A helical surface that mixes nonpolar side chains with charged and amide groups poses a double problem: a binder has to shield the former from water without leaving the latter buried and unpaired. The site examined here, on a DUF3310 domain-containing protein, was of this kind, and the binder was a nanobody.

Target sequence: MKKVRNDRVNPSYYTKNGLGCLDVIKAITDGLDPLEAFCIGNVTKYIWRWKDKNGVEDLRKARQYLDFLIQGQEEEHGIKTDRTTSD

Starting nanobody: QVQLQESGGGLVQAGDSLRLSCAASGRSVRRYVMGWFRQAPGKEREFVAASFVETHVADSVKGRFTISRNNAKNTVYLQMNSLKPEDTAVYYCVAGYFFYYSEWEDESSYDYWGQGTQVTVSS

Modelled complex:
């Protein structure tokens, strides 16, 4: 007897709980600027698929995009610790 | 404004290696897709390689050419190995502010172009 899909269970990570990887990317990048959205989208893609695709290599790629964003945020938002009254 | 200056072109023998450099000035290119196009005499310009966080290399040179960048030096490099006469072309450094992989091979995506450097590979 064939198993029949029902509404309580999603058998694929692409449709888990009615969300696909692209749906998640859309939700978490909403309101980000294009650079942020591109980087976060790639992080999400690589985290989503790594066990099914390239394993650790995908985790390393996700880390590269995170590091890029972190560096930019630190440059903008106060890792320059000596902004006080120096000329 | 970003200004791009290529260097490293010249005349080489088939089988040789050559490294092109492209120095950017005017502003930091860390957030830009940087890359290379080439144009052989009588042919259309074609995509060679591009770099951002990841890299992409045209199928025709995959395995022979490698792109890299140094954001601290505001510079992108094209390492060309196992050169063939068909690699003879003017090589243009390019930069663009866009973030869709489908646009990386499209020359219209790039706002800034160098003047080009000649690479000639003799048999």

All structures and binding outcomes were predicted by computer, and none was measured. Residues are numbered sequentially along each chain, not by an antibody scheme. Every mutation was in the binder, and each mutant was compared with the parent sequence, meaning the best design up to that point.

## Mutant 1: F99R, Y100F

F99R with Y100F rendered the binder more potent in the prediction. The starting nanobody could not be placed reliably, whereas Phe100 in CDR3 now lay against target Ala37 and Phe38. Arg99 made no lasting contact, though either mutation could have contributed. Both were kept.

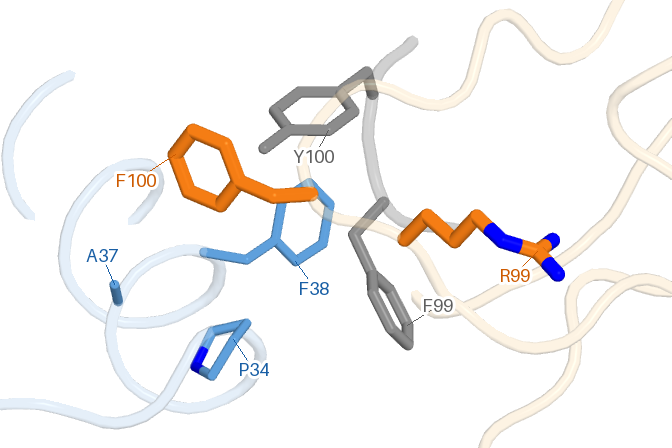
F99R and Y100F near target Pro34, Ala37 and Phe38, with the old binder laid onto the new pose (old side chains gray, new ones orange, target residues blue). Dashes in these pictures mark polar contacts in a single prediction; the description keeps to bonds found in a majority of the models.

## Mutant 2: R30Y

Due to R30Y, the modelled interaction was undermined. Arg30 in CDR1 had leaned on target Phe68, hydrogen-bonded to its backbone and formed a salt bridge with Glu75. The mutant had no dependable pose, perhaps because this arrangement relied on that charge pair.

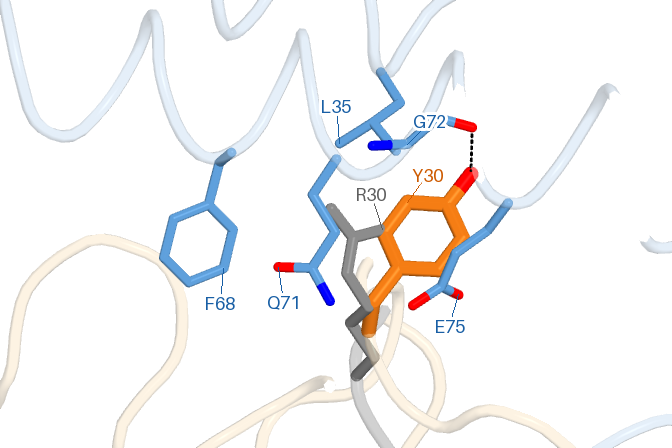
R30Y beside target Leu35, Phe68 and Glu75.

## Mutant 3: F98H

F98H seemed to leave predicted affinity lower. Phe98 in CDR3 had covered target Pro34, Leu35 and Phe38. With histidine the placement became uncertain, suggesting that a smaller, polar ring suited this greasy patch poorly.

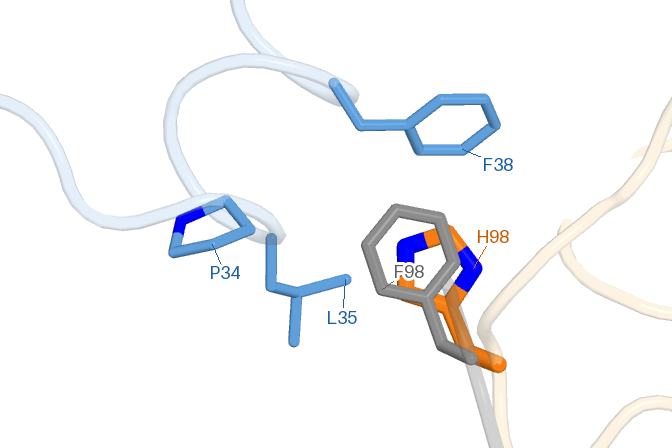
F98H beside target Pro34, Leu35 and Phe38.

## Mutant 4: S28Y, F98W

S28Y with F98W was predicted to make the binder far less potent, and its pose was unresolved. Binder Ser28 had held no steady contact, so suspicion fell on tryptophan crowding target Pro34, Leu35 and Phe38, although the mutations were not separated.

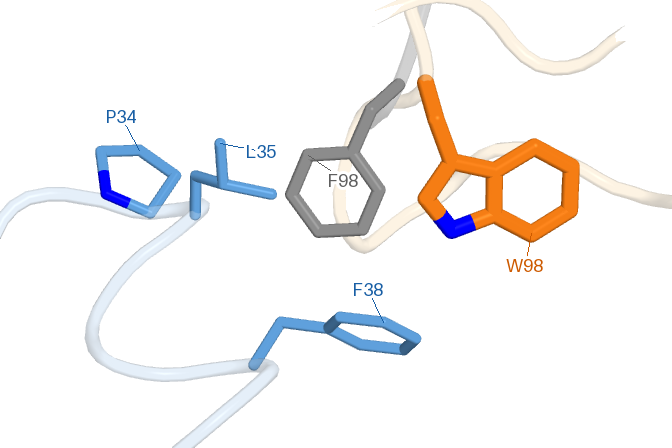
F98W beside target Pro34, Leu35 and Phe38.

## Mutant 5: R27Y, R30S, F100T

R27Y, R30S and F100T severely undermined the computed interaction, leaving no clear binding mode. Serine probably could not reach target Phe68 and Glu75 as Arg30 had, and threonine offered target Ala37 and Phe38 less surface than Phe100. Binder Arg27 had lacked a regular partner.

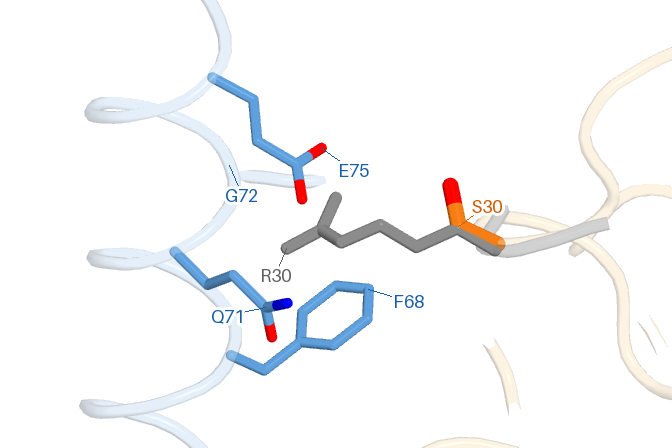
R30S laid onto the parent's pose, near target Phe68 and Glu75.

## Mutant 6: S28T, F52Y, F100Y

After S28T, F52Y and F100Y, expected affinity appeared far lower and the placement doubtful. Phe52 in CDR2 had nestled among target Leu35, Phe38 and Phe68, and Phe100 against target Ala37 and Phe38. Adding hydroxyls at both nonpolar contacts may have carried a desolvation cost.

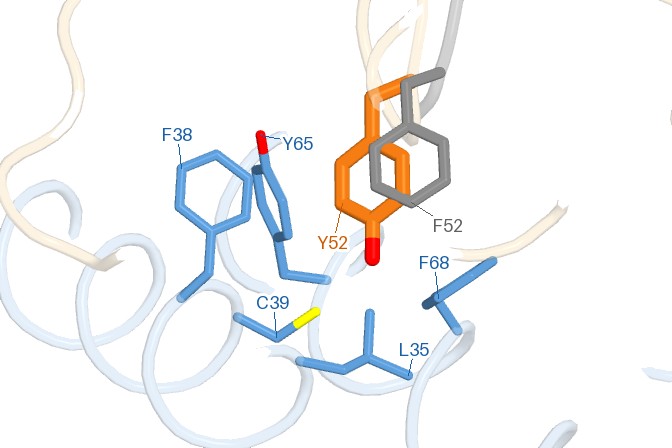
F52Y among target Leu35, Phe38, Tyr65 and Phe68.

## Mutant 7: R27Y, R30L

R27Y with R30L rendered the modelled binder much less potent, with no settled orientation. Leucine retained nonpolar bulk but could reproduce neither the salt bridge to target Glu75 nor the hydrogen bond to the Phe68 backbone. The share due to R27Y was unknown.

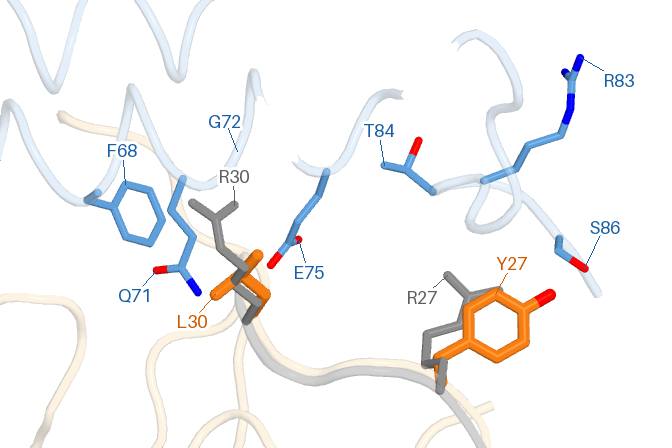
R30L and R27Y laid onto the parent's pose, near target Phe68, Glu75 and Arg83.

## Mutant 8: V53L, F100Y

Owing to V53L and F100Y, the predicted interaction weakened and the pose became unreliable. Val53 in CDR2 had touched target Gln64, Tyr65 and Phe68, with a backbone hydrogen bond to Gln64. The longer leucine may have disturbed that fit, or the hydroxyl at position 100 may have been responsible.

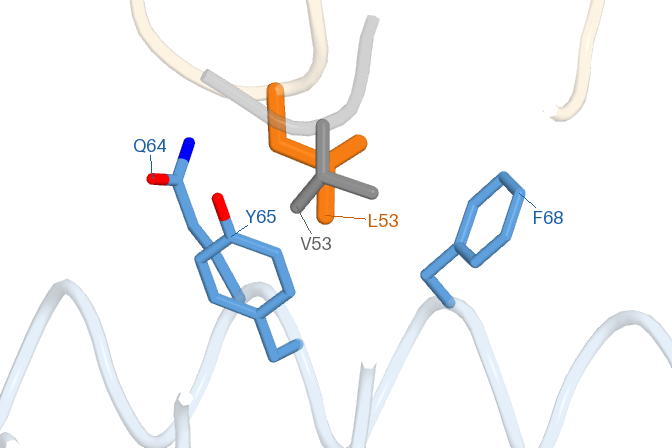
V53L beside target Gln64, Tyr65 and Phe68.

## Mutant 9: R27S, R31Y, V53P

R27S, R31Y and V53P appeared to leave computed affinity far lower, with no convincing complex. Binder Arg31 had rested on target Leu35. Proline restricts the backbone and lacks an amide hydrogen, so it plausibly disrupted the bond from position 53 to target Gln64, but it was not tested alone.

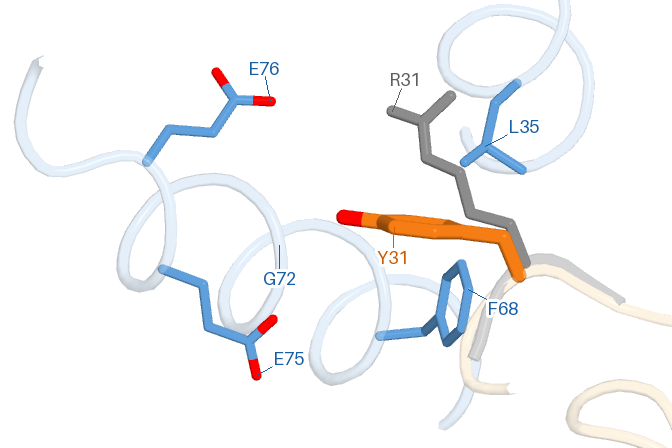
R31Y laid onto the parent's pose, near target Leu35, Phe68 and Glu76.

## Mutant 10: R30Y, F52L, E107P

R30Y, F52L and E107P together raised predicted potency, and all were carried forward. The pose shifted. Where Arg30 had paired with target Glu75, Tyr30 lay across Leu35, Phe68, Gly72 and Glu76 and hydrogen-bonded to Gln73. Binder Leu52 kept the partners of Phe52, target Leu35, Phe38 and Phe68, while position 107 had no stable contact before or after.

Binder Arg31 gained salt bridges to target Asp33 and Glu76, and binder Glu54 lost a hydrogen bond to target Tyr46. Since R30Y alone had fared worse, the smaller Leu52 may have allowed a seating that suited tyrosine, though Pro107 could also have mattered.

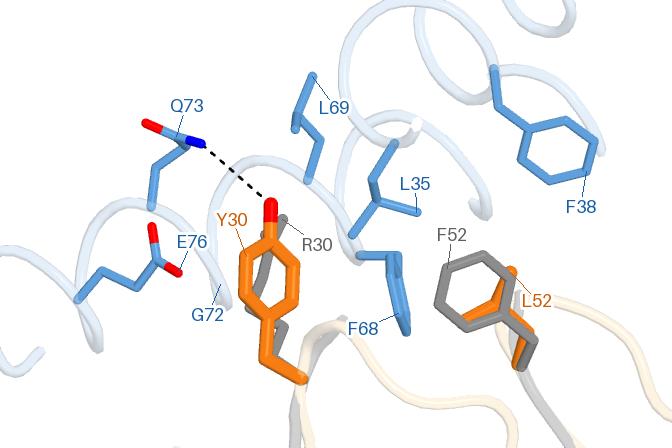
R30Y and F52L near target Leu35, Phe38, Phe68 and Gln73, with the old binder laid onto the new pose.

## Mutant 11: V57Y, F100E

With V57Y and F100E, the modelled interaction was essentially undisturbed. Position 57 stayed unengaged, Glu100 gave up the contact with target Phe38, and binder Tyr30 lost its hydrogen bond to target Gln73. Those contacts were apparently dispensable in this setting. The parent sequence was retained.

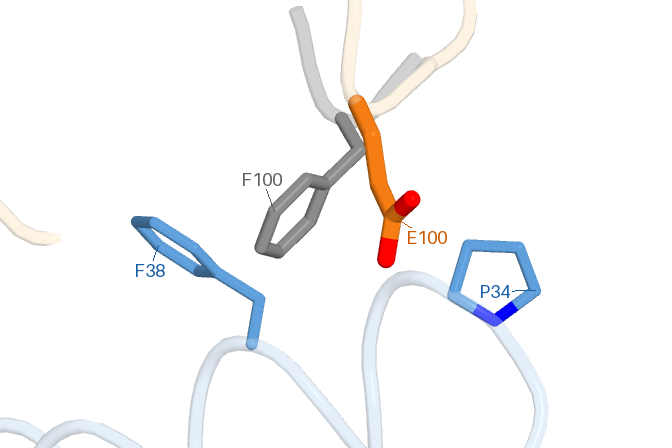
F100E beside target Pro34 and Phe38.

## Mutant 12: V29I

V29I seemed to leave predicted affinity higher, and it joined the parent sequence. Neither valine nor isoleucine steadily touched the target, so contacts did not explain the gain. The extra methyl group might have helped CDR1 present Tyr30 and Arg31.

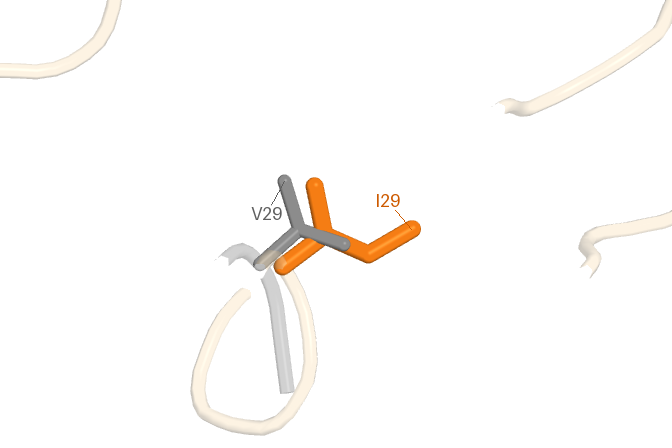
V29I, with no target residue close enough to draw.

## Mutant 13: F98H

F98H, now in the updated parent sequence, was computed to make the binder far less potent. Phe98 had still covered target Pro34, Leu35 and Phe38, and histidine again left the placement uncertain. The apparent preference for a nonpolar ring had survived the shift in pose.

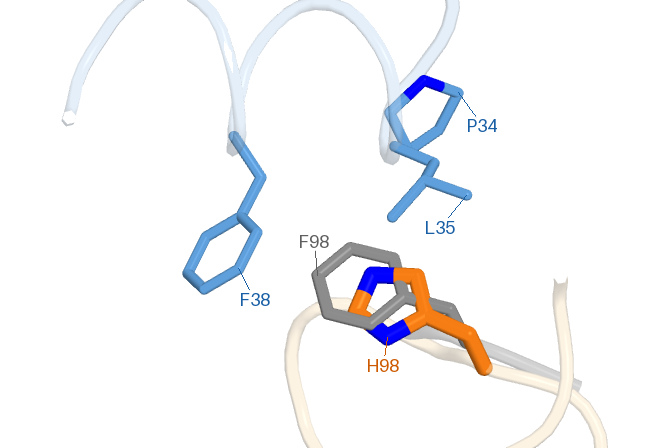
F98H near target Pro34, Leu35 and Phe38.

## Mutant 14: H56S, S102L, W104E

Through H56S, S102L and W104E, the predicted interaction was reinforced, and all were adopted. None of these CDR2 and CDR3 positions held a persistent target contact before or after, so the gain was unexplained and belonged to the set.

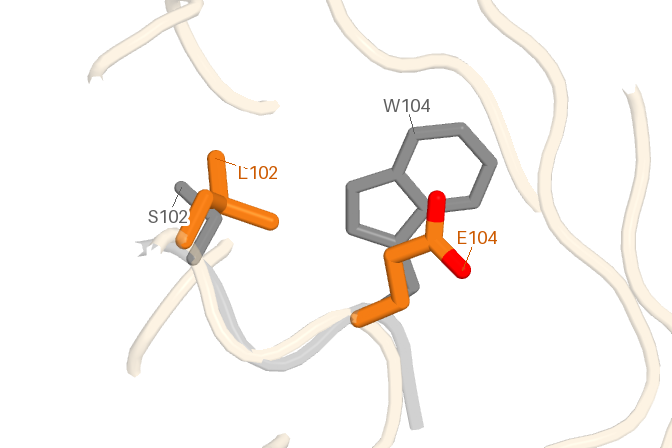
S102L and W104E, with no target residue within drawing range.

## Mutant 15: Y30F, F100E, E103D

Y30F, F100E and E103D apparently left modelled affinity much lower and the pose undefined. Phenylalanine lacked the hydroxyl for bonding to target Gln73, and glutamate replaced a ring resting on target Pro34 and Phe38. Binder Glu103 had been unengaged. Mutant 11 had tolerated similar losses, so these contacts did not fully explain the drop.

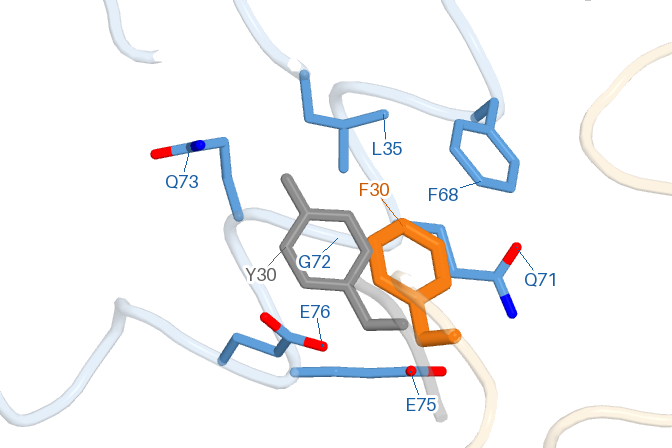
Y30F beside target Leu35, Phe68, Gln73 and Glu76.

## Mutant 16: S28T, R31Y, F98P

S28T, R31Y and F98P sharply reduced expected potency, and no trustworthy pose emerged. Binder Ser28 had only grazed target Glu75. Likelier causes were the loss of the Arg31 salt bridges to target Asp33 and Glu76, and removal of the Phe98 ring from its nonpolar patch.

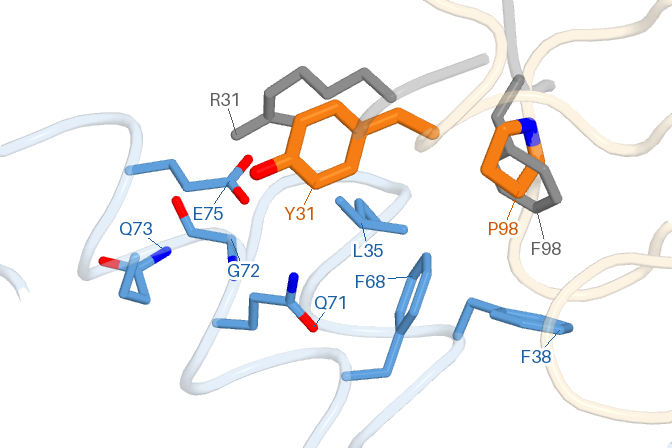
R31Y and F98P near target Leu35, Phe38, Phe68 and Glu75.

## Mutant 17: Y30Q, R31K, L52W

Due to Y30Q, R31K and L52W, the computed interaction was badly undermined and the binder could not be positioned with confidence. Glutamine lacked the broad face of Tyr30, lysine kept the charge of Arg31 without its forked geometry, and tryptophan may have overfilled the space by target Leu35, Phe38 and Phe68. Any could have been responsible.

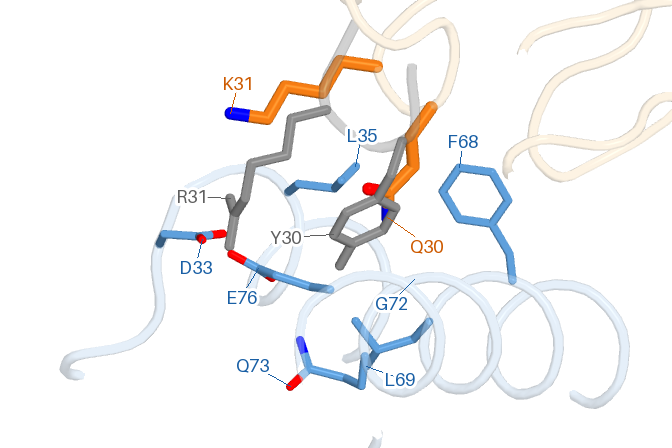
Y30Q and R31K beside target Asp33, Leu35, Gln73 and Glu76.

## Mutant 18: L52I, V53W

L52I with V53W seemed to leave predicted affinity far lower, without a reliable binding mode. Isoleucine moved the branch point facing target Leu35, Phe38 and Phe68, while tryptophan was possibly too large for the place of Val53 against target Gln64 and Tyr65.

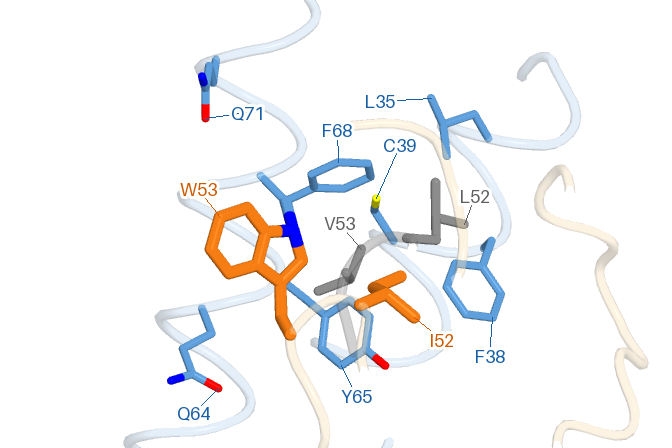
V53W and L52I among target Leu35, Phe38, Gln64, Tyr65 and Phe68.

## Mutant 19: Y30R

Y30R rendered the binder far less potent in the prediction. It removed the ring spanning target Leu35, Phe68, Gly72 and Glu76 and the hydrogen bond to Gln73, and no secure pose remained. Arginine had outperformed tyrosine in mutant 2, so the preference evidently depended on the surrounding binder sequence.

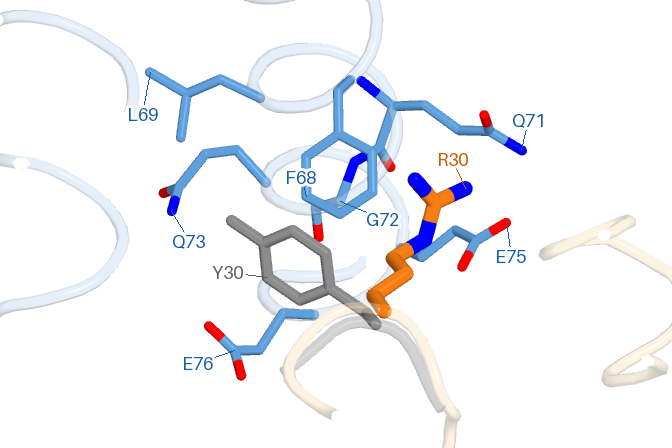
Y30R laid onto the parent's pose, near target Phe68, Gln73, Glu75 and Glu76.

## The resulting design

Mutant 14 was the best overall, carrying V29I, R30Y, F52L, H56S, F99R, Y100F, S102L, W104E and E107P. It was predicted to bind far better than the starting nanobody, with moderate confidence in its interface.

Final sequence: QVQLQESGGGLVQAGDSLRLSCAASGRSIYRYVMGWFRQAPGKEREFVAASLVETSVADSVKGRFTISRNNAKNTVYLQMNSLKPEDTAVYYCVAGYFRFYLEEEDPSSYDYWGQGTQVTVSS

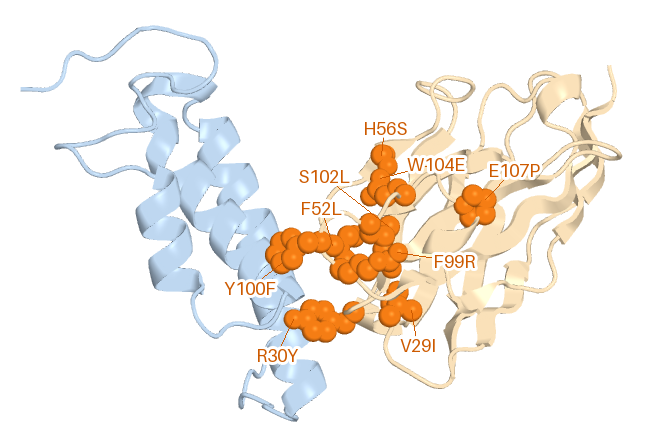
The final complex, with the target pale blue, the binder pale orange and side chains that differ from the start as orange spheres.

## What the predictions favored

The predictions favored moderately sized nonpolar side chains over target Pro34, Leu35, Phe38 and Phe68. The binder supplied Phe98, Leu52 and Val53, the last also bonding through its backbone to target Gln64. Phe100 extended this cover but was replaceable in one setting.

Around that core, they favored complementary polar groups: binder Arg31 paired with target Asp33 and Glu76, and binder Glu54, never mutated, with target Lys61 and Tyr65. Tyr30 combined a broad ring with a hydrogen bond to target Gln73, but was preferred only in designs that also carried Leu52 and Pro107. Gains also came from loop positions without steady contacts, most clearly Ile29.

The clearest things to avoid were histidine at binder position 98 and, once the pose had shifted, arginine at 30. Larger side chains at 52, 53 or 98, proline at 53 or 98, and replacements for Arg31 were also disfavored, though only ever tested alongside other mutations.